# Fitting a nanobody to a response regulator receiver protein

How can a binder grip a surface where arginines and acidic side chains lie among small hydrophobic patches? Burying those patches can be favorable, but a charge buried alongside them needs a partner. This is the problem posed by a largely helical site on a response regulator receiver protein from Desulfococcus.

Target: MVTIMTVGAAVSSGEFSDEIGARDAAKAVSVDSGGAALDMLLEKQVDLVIVDETLKDMSGLDLARQVAVKNPLAAVALVSPLSEEAFHETTEGLGLLAQLPPHPRRSDARVLLEKFARVVRMTERVGG

Starting nanobody: EVQLVESGGGLVQAGGSLRLSCVASGIDIEDSYMAWYRQPPGNERDWVATIGKSGTYYADSVKGRFTVSRDNAKNTLYLQMNSLEPEDTATYYCWDIFNRIWGQGTLVTVSS

Backbone model:
Amino acid sequence: MVTIMTVGAAVSSGEFSDEIGARDAAKAVSVDSGGAALDMLLEKQVDLVIVDETLKDMSGLDLARQVAVKNPLAAVALVSPLSEEAFHETTEGLGLLAQLPPHPRRSDARVLLEKFARVVRMTERVGG
Amino acid sequence: EVQLVESGGGLVQAGGSLRLSCVASGIDIEDSYMAWYRQPPGNERDWVATIGKSGTYYADSVKGRFTVSRDNAKNTLYLQMNSLEPEDTATYYCWDIFNRIWGQGTLVTVSS
């Protein structure tokens, strides 16, 4: 069973959060800071980290960078108002799964989960 | 408990068609992200197709020939395979992506 963590207000409430947490098969957990997110990543396996642009204690980009180093098997999505091209340049080398728009909606959550579903197959080992 | 049971495999001549079924229990297929994989003899499992809530996706090798669909009333995932080639010979598995549960597989043999 996959675990999905939302970090920050824009991704932890509203229709977006409802769609992320609607899955029978996935656990959704929410934290409100980068520090809390990093602490949780030490304690349990998280498969997808969804990060708001700005957190209480750091930027979402700073958290995404730390996750890329410390938990390279976790997929990361980041809220950013940047153009697609500027986002790619700013996050080059981090291997982020996706950019989310500011104030992400239910449809953004659905698109993200479909992208994530395609990546999970690449990290899954053959089992019983 | 989640179970996936594939069926519909068999021997078919090149150019033929076959429809595979994957019956699910313990989950609602309507709310699931599901995939088909295949394992050719002596090889690793290869991705074939994915179906989510809003879209379907296919490997380049099967695009235009294979169609994934579901029947929510029967809780069943389908793979319609047309214009089969000997290279399509494999054991086909359905997979619940987020539960990380595989079916037992169904063998498809395409003769030339």
């Amino acid at each position: 069973m996959v675990t999905i963590m939302t970090v920050g207000a824009a991704v932890s409430s509203g229709e977006f959060s409802d769609e992320i947490g609607a899955r029978d098969a996935a656990k959704a957990v929410s934290v409100d800071s980068g520090g809390a997110a990093l602490d949780m990543l030490l304690e349990k396996q998280v498969d997808l980290v969804i990060v708001d642009e700005t957190l209480k204690d750091m930027s979402g980009l700073d958290l995404a960078r730390q996750v890329a180093v410390k938990n390279p098997l976790a997929a990361v999505a980041l809220v950013s108002p940047l153009s697609e091209e500027a986002f790619h340049e700013t996050t080059e080398g981090l291997g982020l799964l996706a950019q989310l728009p500011p104030h992400p909606r239910r449809s953004d959550a659905r698109v993200l989960l479909e992208k994530f579903a395609r990546v999970v197959r690449m990290t899954e080992r053959v089992g019983g | 408990e989640v179970q996936l049971v594939e069926s519909g495999g068999g021997l078919v001549q090149a150019g033929g068609s076959l429809r595979l079924s994957c019956v699910a229990s313990g989950i609602d297929i309507e709310d699931s992200y599901m995939a088909w994989y295949r394992q050719p003899p002596g090889n690793e499992r290869d991705w074939v197709a994915t179906i989510g809530k809003s879209g379907t996706y296919y490997a380049d090798s099967v695009k235009g020939r294979f169609t994934v669909s579901r029947d929510n009333a029967k809780n069943t995932l389908y793979l319609q395979m047309n214009s089969l080639e000997p290279e399509d010979t494999a054991t086909y598995y359905c997979w619940d992506i987020f539960n990380r549960i595989w079916g037992q597989g169904t063998l498809v043999t395409v003769s030339s």

Every structure and outcome here is a computer prediction, and none is a measurement. Numbering is sequential along each chain, rather than by an antibody scheme. Each design is built from, and compared with, the best one so far, called the parent. Substitutions are always in the binder.

## Design 1: Tyr57→Gly

Problem: Tyr57, in CDR2, hydrogen-bonds to the target's Glu114 and lies against its Arg118. What does glycine do here?

Solution: It is predicted to diminish binding greatly, and no reliable complex emerges. With no side chain, position 57 presumably cannot engage either charged residue.

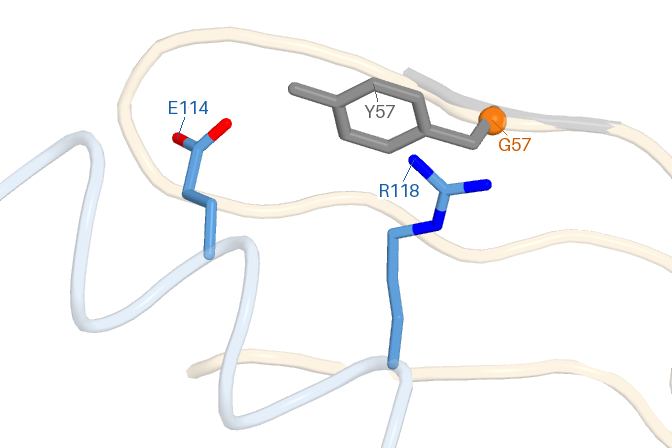
Tyr57→Gly on the parent's pose near Glu114 and Arg118, with the old side chain gray, the new residue orange and the target's residues blue. Throughout, dashed lines are the polar contacts of just the one model drawn; some don't hold up in repeat predictions, and the text doesn't count them.

## Design 2: Ser32→Tyr/Arg100→Asn

Problem: Ser32 in CDR1 grazes the target's Arg23, while Arg100 in CDR3 forms salt bridges with its Asp47 and Glu124. How does replacing both fare?

Solution: The result is a large predicted loss, with the binder's placement uncertain. Removing the positive charge is a plausible cause, but the added bulk at 32 could also contribute.

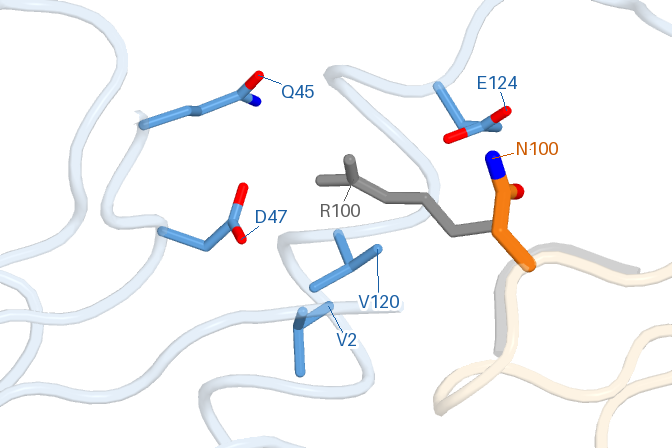
Arg100→Asn, laid onto the parent's pose near target Asp47 and Glu124.

## Design 3: Ser32→Ala/Ser54→Asp

Problem: Ser32 has only its light contact with target Arg23, and Ser54 in CDR2 hydrogen-bonds to target Glu114. What follows from alanine and aspartate?

Solution: This is a much poorer predicted binder, without a dependable pose. Asp54 may repel Glu114, though its effect cannot be separated from that of Ala32.

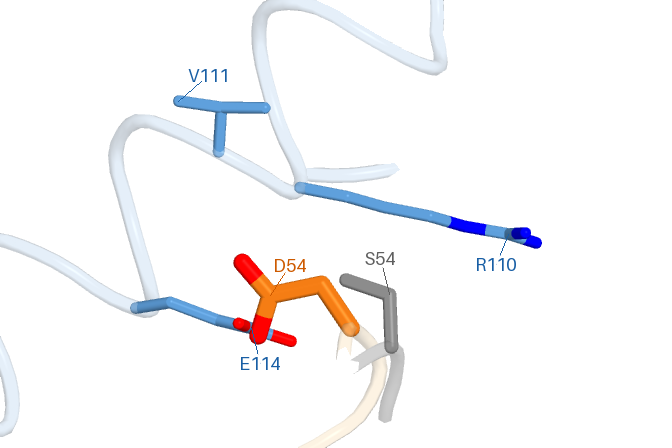
Ser54→Asp, laid onto the parent's pose near target Arg110, Val111 and Glu114.

## Design 4: Tyr57→Ile

Problem: Tyr57 offers a hydroxyl to the target's Glu114 and a ring to its Arg118. How does a branched hydrocarbon compare?

Solution: Isoleucine is expected to reduce affinity sharply, and the complex is poorly defined. Like glycine, it has no polar side-chain group, which suggests that this charged patch needs one.

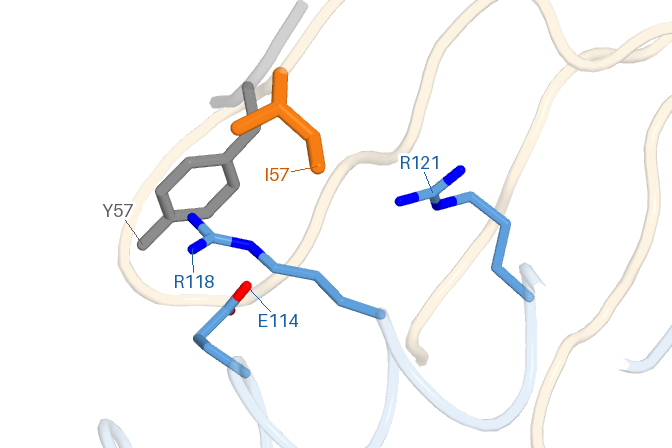
Tyr57→Ile beside target Glu114, Arg118 and Arg121.

## Design 5: Tyr57→Glu

Problem: The same tyrosine contacts both the target's acidic Glu114 and its basic Arg118. What does a negative charge do there?

Solution: It is predicted to boost binding, and this design becomes the parent. Glu57 forms a salt bridge with Arg118, which apparently outweighs the lost hydrogen bond and a lost contact between framework Arg45 and target Val126. Glutamate supplies the polar partner that glycine and isoleucine lack.

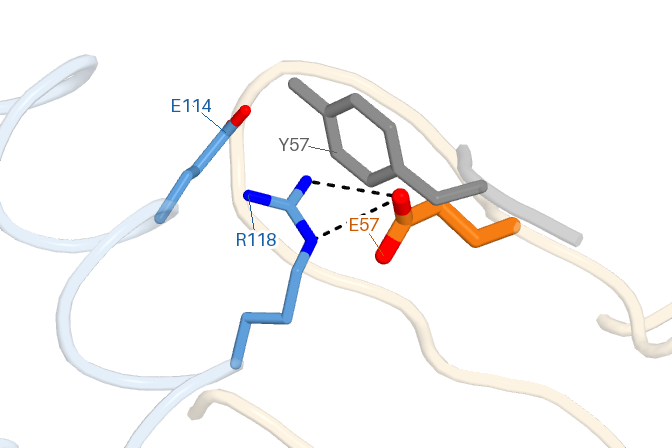
Tyr57→Glu beside target Glu114 and Arg118.

## Design 6: Gly26→Lys/Trp95→Asp

Problem: Gly26 in CDR1 brushes the target's Asp24, and Trp95 in CDR3 covers its Val120, Arg121 and Glu124. What happens when both become charged?

Solution: The pair gives a predicted loss. Neither new residue holds a steady target contact, and binder Arg100 loses its salt bridge to Glu124, although binder Phe98 gains contact with Arg23. Losing the large ring may be responsible, but neither substitution is tried alone.

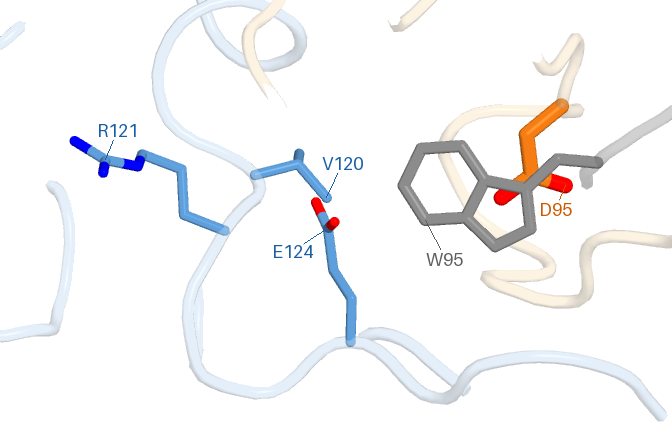
Trp95→Asp near target Val120, Arg121 and Glu124.

## Design 7: Tyr33→Phe

Problem: Tyr33 in CDR1 rests on the target's Leu113, Glu114 and Ala117. What is the effect of removing its hydroxyl?

Solution: Predicted binding falls steeply, and no trustworthy pose remains. The hydroxyl appears to matter, but the parent's contacts show no hydrogen bond that would explain why.

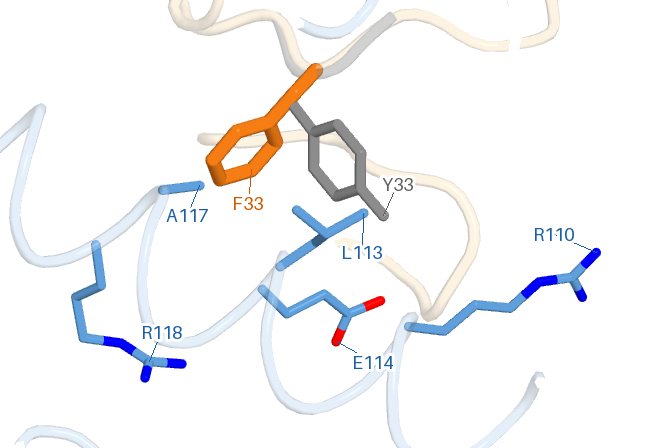
Tyr33→Phe, laid onto the parent's pose near target Leu113, Glu114 and Ala117.

## Design 8: Ile97→Leu

Problem: Ile97 in CDR3 sits against the target's Ala117 and Val120. How does its isomer fare?

Solution: Leucine brings a large predicted loss and an uncertain placement. It is similarly hydrophobic but branches farther from the backbone, so shape probably matters, either against the helix or within the loop.

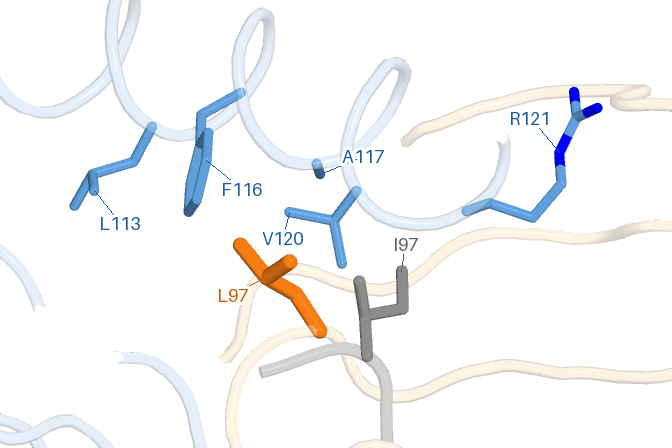
Ile97→Leu near target Ala117 and Val120.

## Design 9: Asp31→Glu

Problem: Asp31 in CDR1 forms a salt bridge with the target's Arg23. What does lengthening the acid do?

Solution: Predicted binding is essentially unchanged, and the parent stays. Glu31 only skims the target's Ala22, Arg23 and Ala25, and binder Ser54 loses a hydrogen bond to Glu114. The salt bridge at 31 therefore seems dispensable.

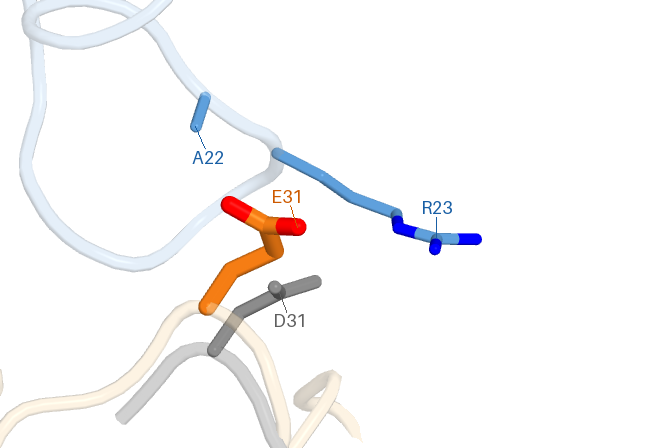
Asp31→Glu beside target Ala22 and Arg23.

## Design 10: Tyr33→Arg/Thr50→Phe

Problem: Tyr33 contacts the target's Leu113, Glu114 and Ala117, while Thr50 in CDR2 just reaches its Arg121. How do arginine and phenylalanine compare?

Solution: Together they are expected to reduce affinity greatly, leaving no reliable complex. Arginine may suit the partly hydrophobic patch poorly, or Phe50 may crowd the interface; this design cannot distinguish the two.

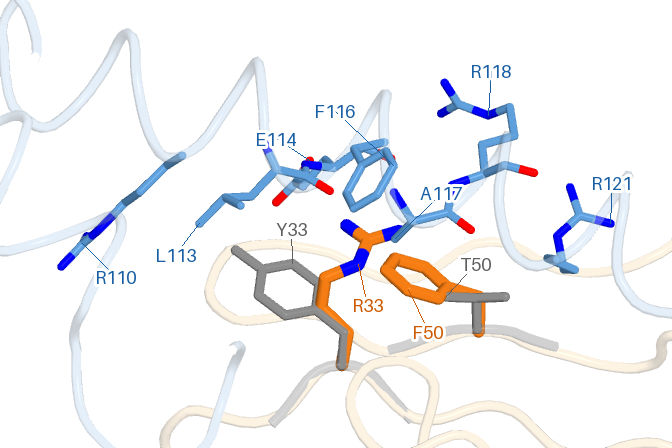
Tyr33→Arg/Thr50→Phe, laid onto the parent's pose near target Leu113, Glu114, Ala117 and Arg121.

## Design 11: Arg100→Tyr

Problem: Arg100 pairs with the target's Asp47 and Glu124. What does a neutral aromatic side chain do in its place?

Solution: It makes a far poorer predicted binder, with no settled pose. Tyrosine cannot form salt bridges, and neither can the asparagine of Design 2, so these acids probably need a positive partner.

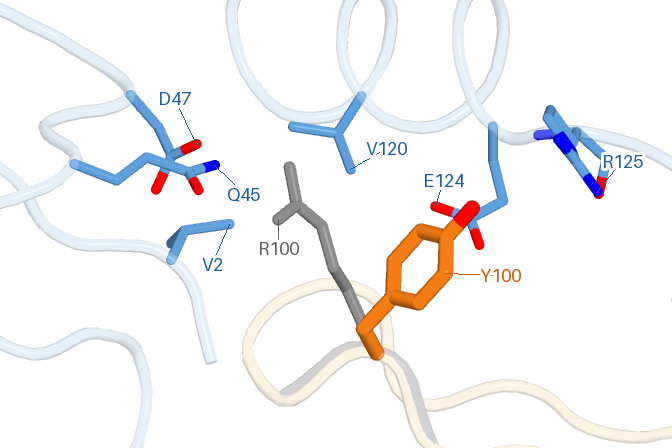
Arg100→Tyr, laid onto the parent's pose near target Asp47 and Glu124.

## Design 12: Ser32→Asp

Problem: In the current parent, Ser32 has no steady contact with the target. What does aspartate change?

Solution: The substitution is expected to enhance affinity and is carried forward. Asp32 only grazes the target's Arg23 and Ala25, but its neighbors shift. Binder Asn99 gains a backbone hydrogen bond with Ala25, Phe98 reaches Ala26, and Arg45 regains Val126. Meanwhile, binder Lys53 loses its salt bridge to Glu19, Ser54 its backbone hydrogen bond to Glu114, and Phe98 its contact with Val120. The benefit may be indirect, arising from how the loops settle.

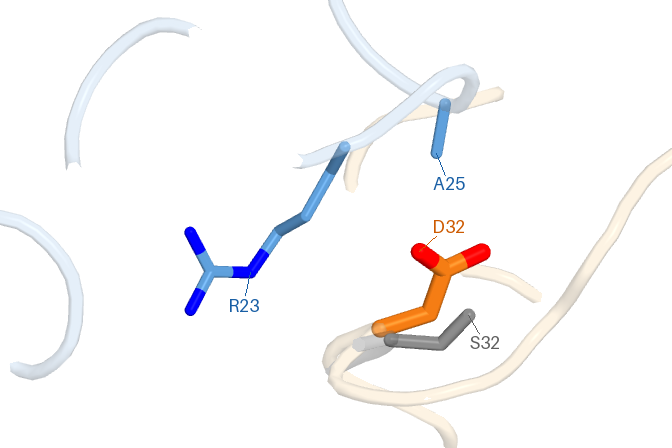
Ser32→Asp near target Arg23 and Ala25.

## Design 13: Asp31→Asn/Ser54→Asn

Problem: Asp31 now hydrogen-bonds through the backbone to target Arg23, and Ser54 lightly touches target Glu114. What do two amides do?

Solution: They give a predicted gain and form the next parent. Asn31 keeps the bond to Arg23 and adds one to the backbone of target Ala22, while Asn54 lies against target Arg110 and Glu114. Binder Phe98 picks up Arg23 and Val120, and Arg45 lets go of Val126. Neutral amides may suit these mixed charges, but neither can be credited alone.

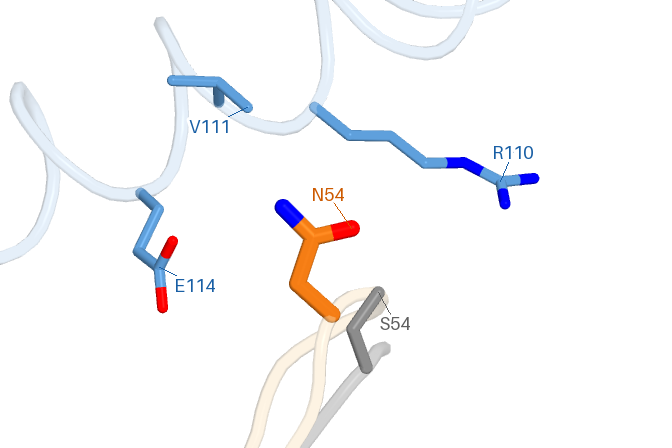
Ser54→Asn beside target Arg110, Val111 and Glu114.

## Design 14: Ile97→Met/Phe98→Ser

Problem: Ile97 touches the target's Ala117 and Val120. Phe98, also in CDR3, nestles among its Val2, Arg23, Ala25, Ala26, Leu113, Phe116, Ala117 and Val120, sharing a backbone hydrogen bond with Val2. What follows from replacing both?

Solution: The pair is predicted to diminish binding greatly, and the nanobody docks differently. Met97 meets the target's Ala68, Pro72 and Leu94, while Ser98 hydrogen-bonds to the backbone of its Gly93. The original hydrophobic anchor is probably lost, through either substitution or both.

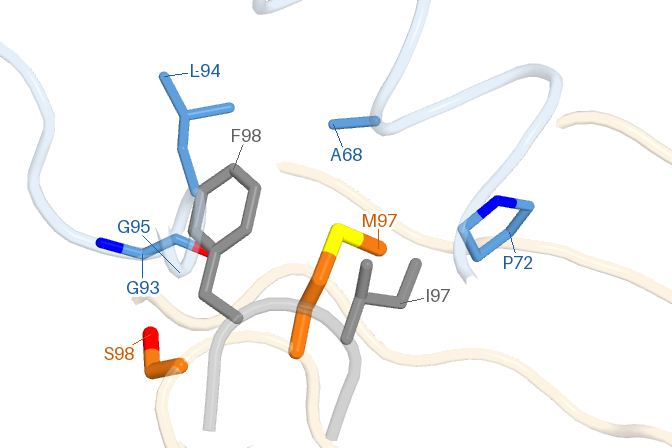
Ile97→Met/Phe98→Ser, with the parent laid onto the new pose near target Ala68, Pro72, Gly93 and Leu94.

## Design 15: Phe98→Thr

Problem: Phe98 occupies the mostly hydrophobic pocket lined by the target's Val2, Leu113, Phe116 and Val120. What does threonine do, with Ile97 retained?

Solution: A large predicted loss follows, again in a different pose. Thr98 touches target Gly93 and hydrogen-bonds to its backbone. Replacing the ring alone is enough to displace the binder, likely because a small polar residue cannot fill the pocket.

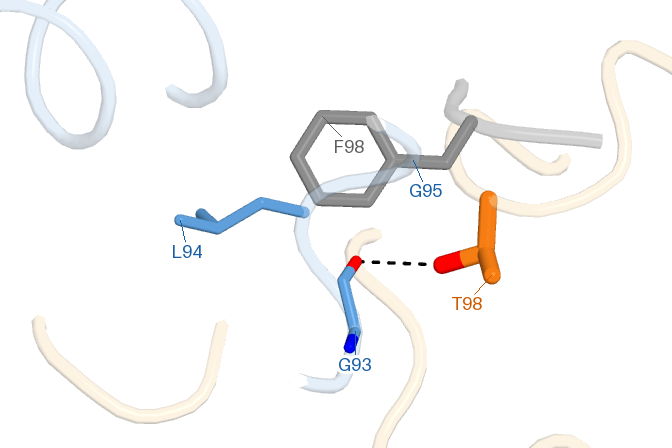
Phe98→Thr, with the parent laid onto the new pose near target Gly93, Leu94 and Gly95.

## Design 16: Asn31→Gln/Trp95→Phe

Problem: Asn31 hydrogen-bonds to the target's Ala22 and Arg23, and Trp95 covers its Val120, Arg121 and Glu124. How do a longer amide and a smaller ring fare?

Solution: This is a better predicted binder, and both substitutions are kept. Gln31 rests against Ala22 and Arg23, retaining the backbone bond to Arg23, while Phe95 contacts only Glu124. Binder Glu57 gains a salt bridge with Arg121, as framework Tyr37 stops leaning on that arginine and Phe98 leaves target Ala26. The smaller ring may free Arg121 to meet Glu57, though neither substitution is isolated.

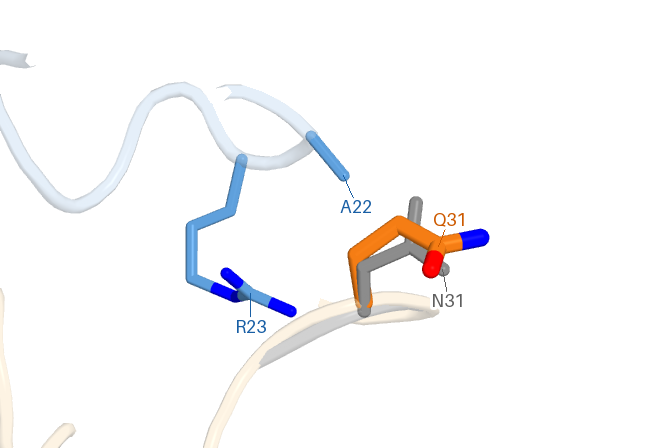
Asn31→Gln beside target Ala22 and Arg23.

## The resulting nanobody

Design 16 is the best overall, with a confidently modelled interface and far better predicted binding than the start. It carries Asp31→Gln/Ser32→Asp/Ser54→Asn/Tyr57→Glu/Trp95→Phe.

Final sequence: EVQLVESGGGLVQAGGSLRLSCVASGIDIEQDYMAWYRQPPGNERDWVATIGKNGTEYADSVKGRFTVSRDNAKNTLYLQMNSLEPEDTATYYCFDIFNRIWGQGTLVTVSS

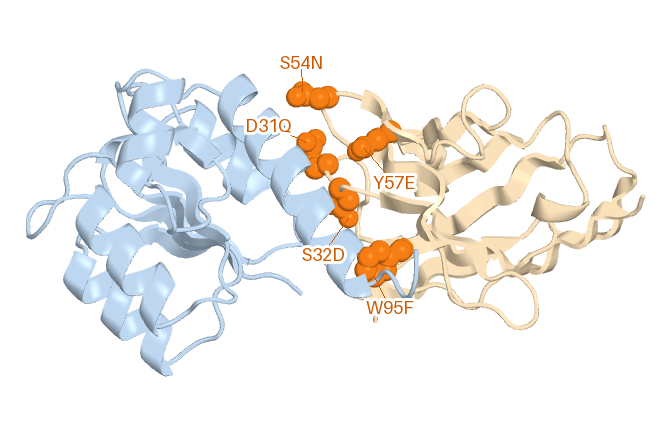
The final complex, with the target pale blue, the binder pale orange and the side chains that differ from the start as orange spheres.

## What this target wants

The predictions favor a hydrophobic core bordered by matched charges. The binder's Phe98 fills the pocket around target Val2, Leu113 and Phe116, with Ile97 and Tyr33 against the adjoining helix. Binder Glu57 pairs with target Arg118 and Arg121, and binder Arg100 with target Asp47.

At the rim, the predictions favor aspartate at binder position 32. Amides at 31 and 54 and phenylalanine at 95 also fare well, although that evidence comes from paired substitutions.

They disfavor small polar residues at 98, glycine or isoleucine at 57, and removing the charge at 100. Even the conservative Tyr33→Phe and Ile97→Leu bring large predicted losses, so the core appears to need these particular side chains.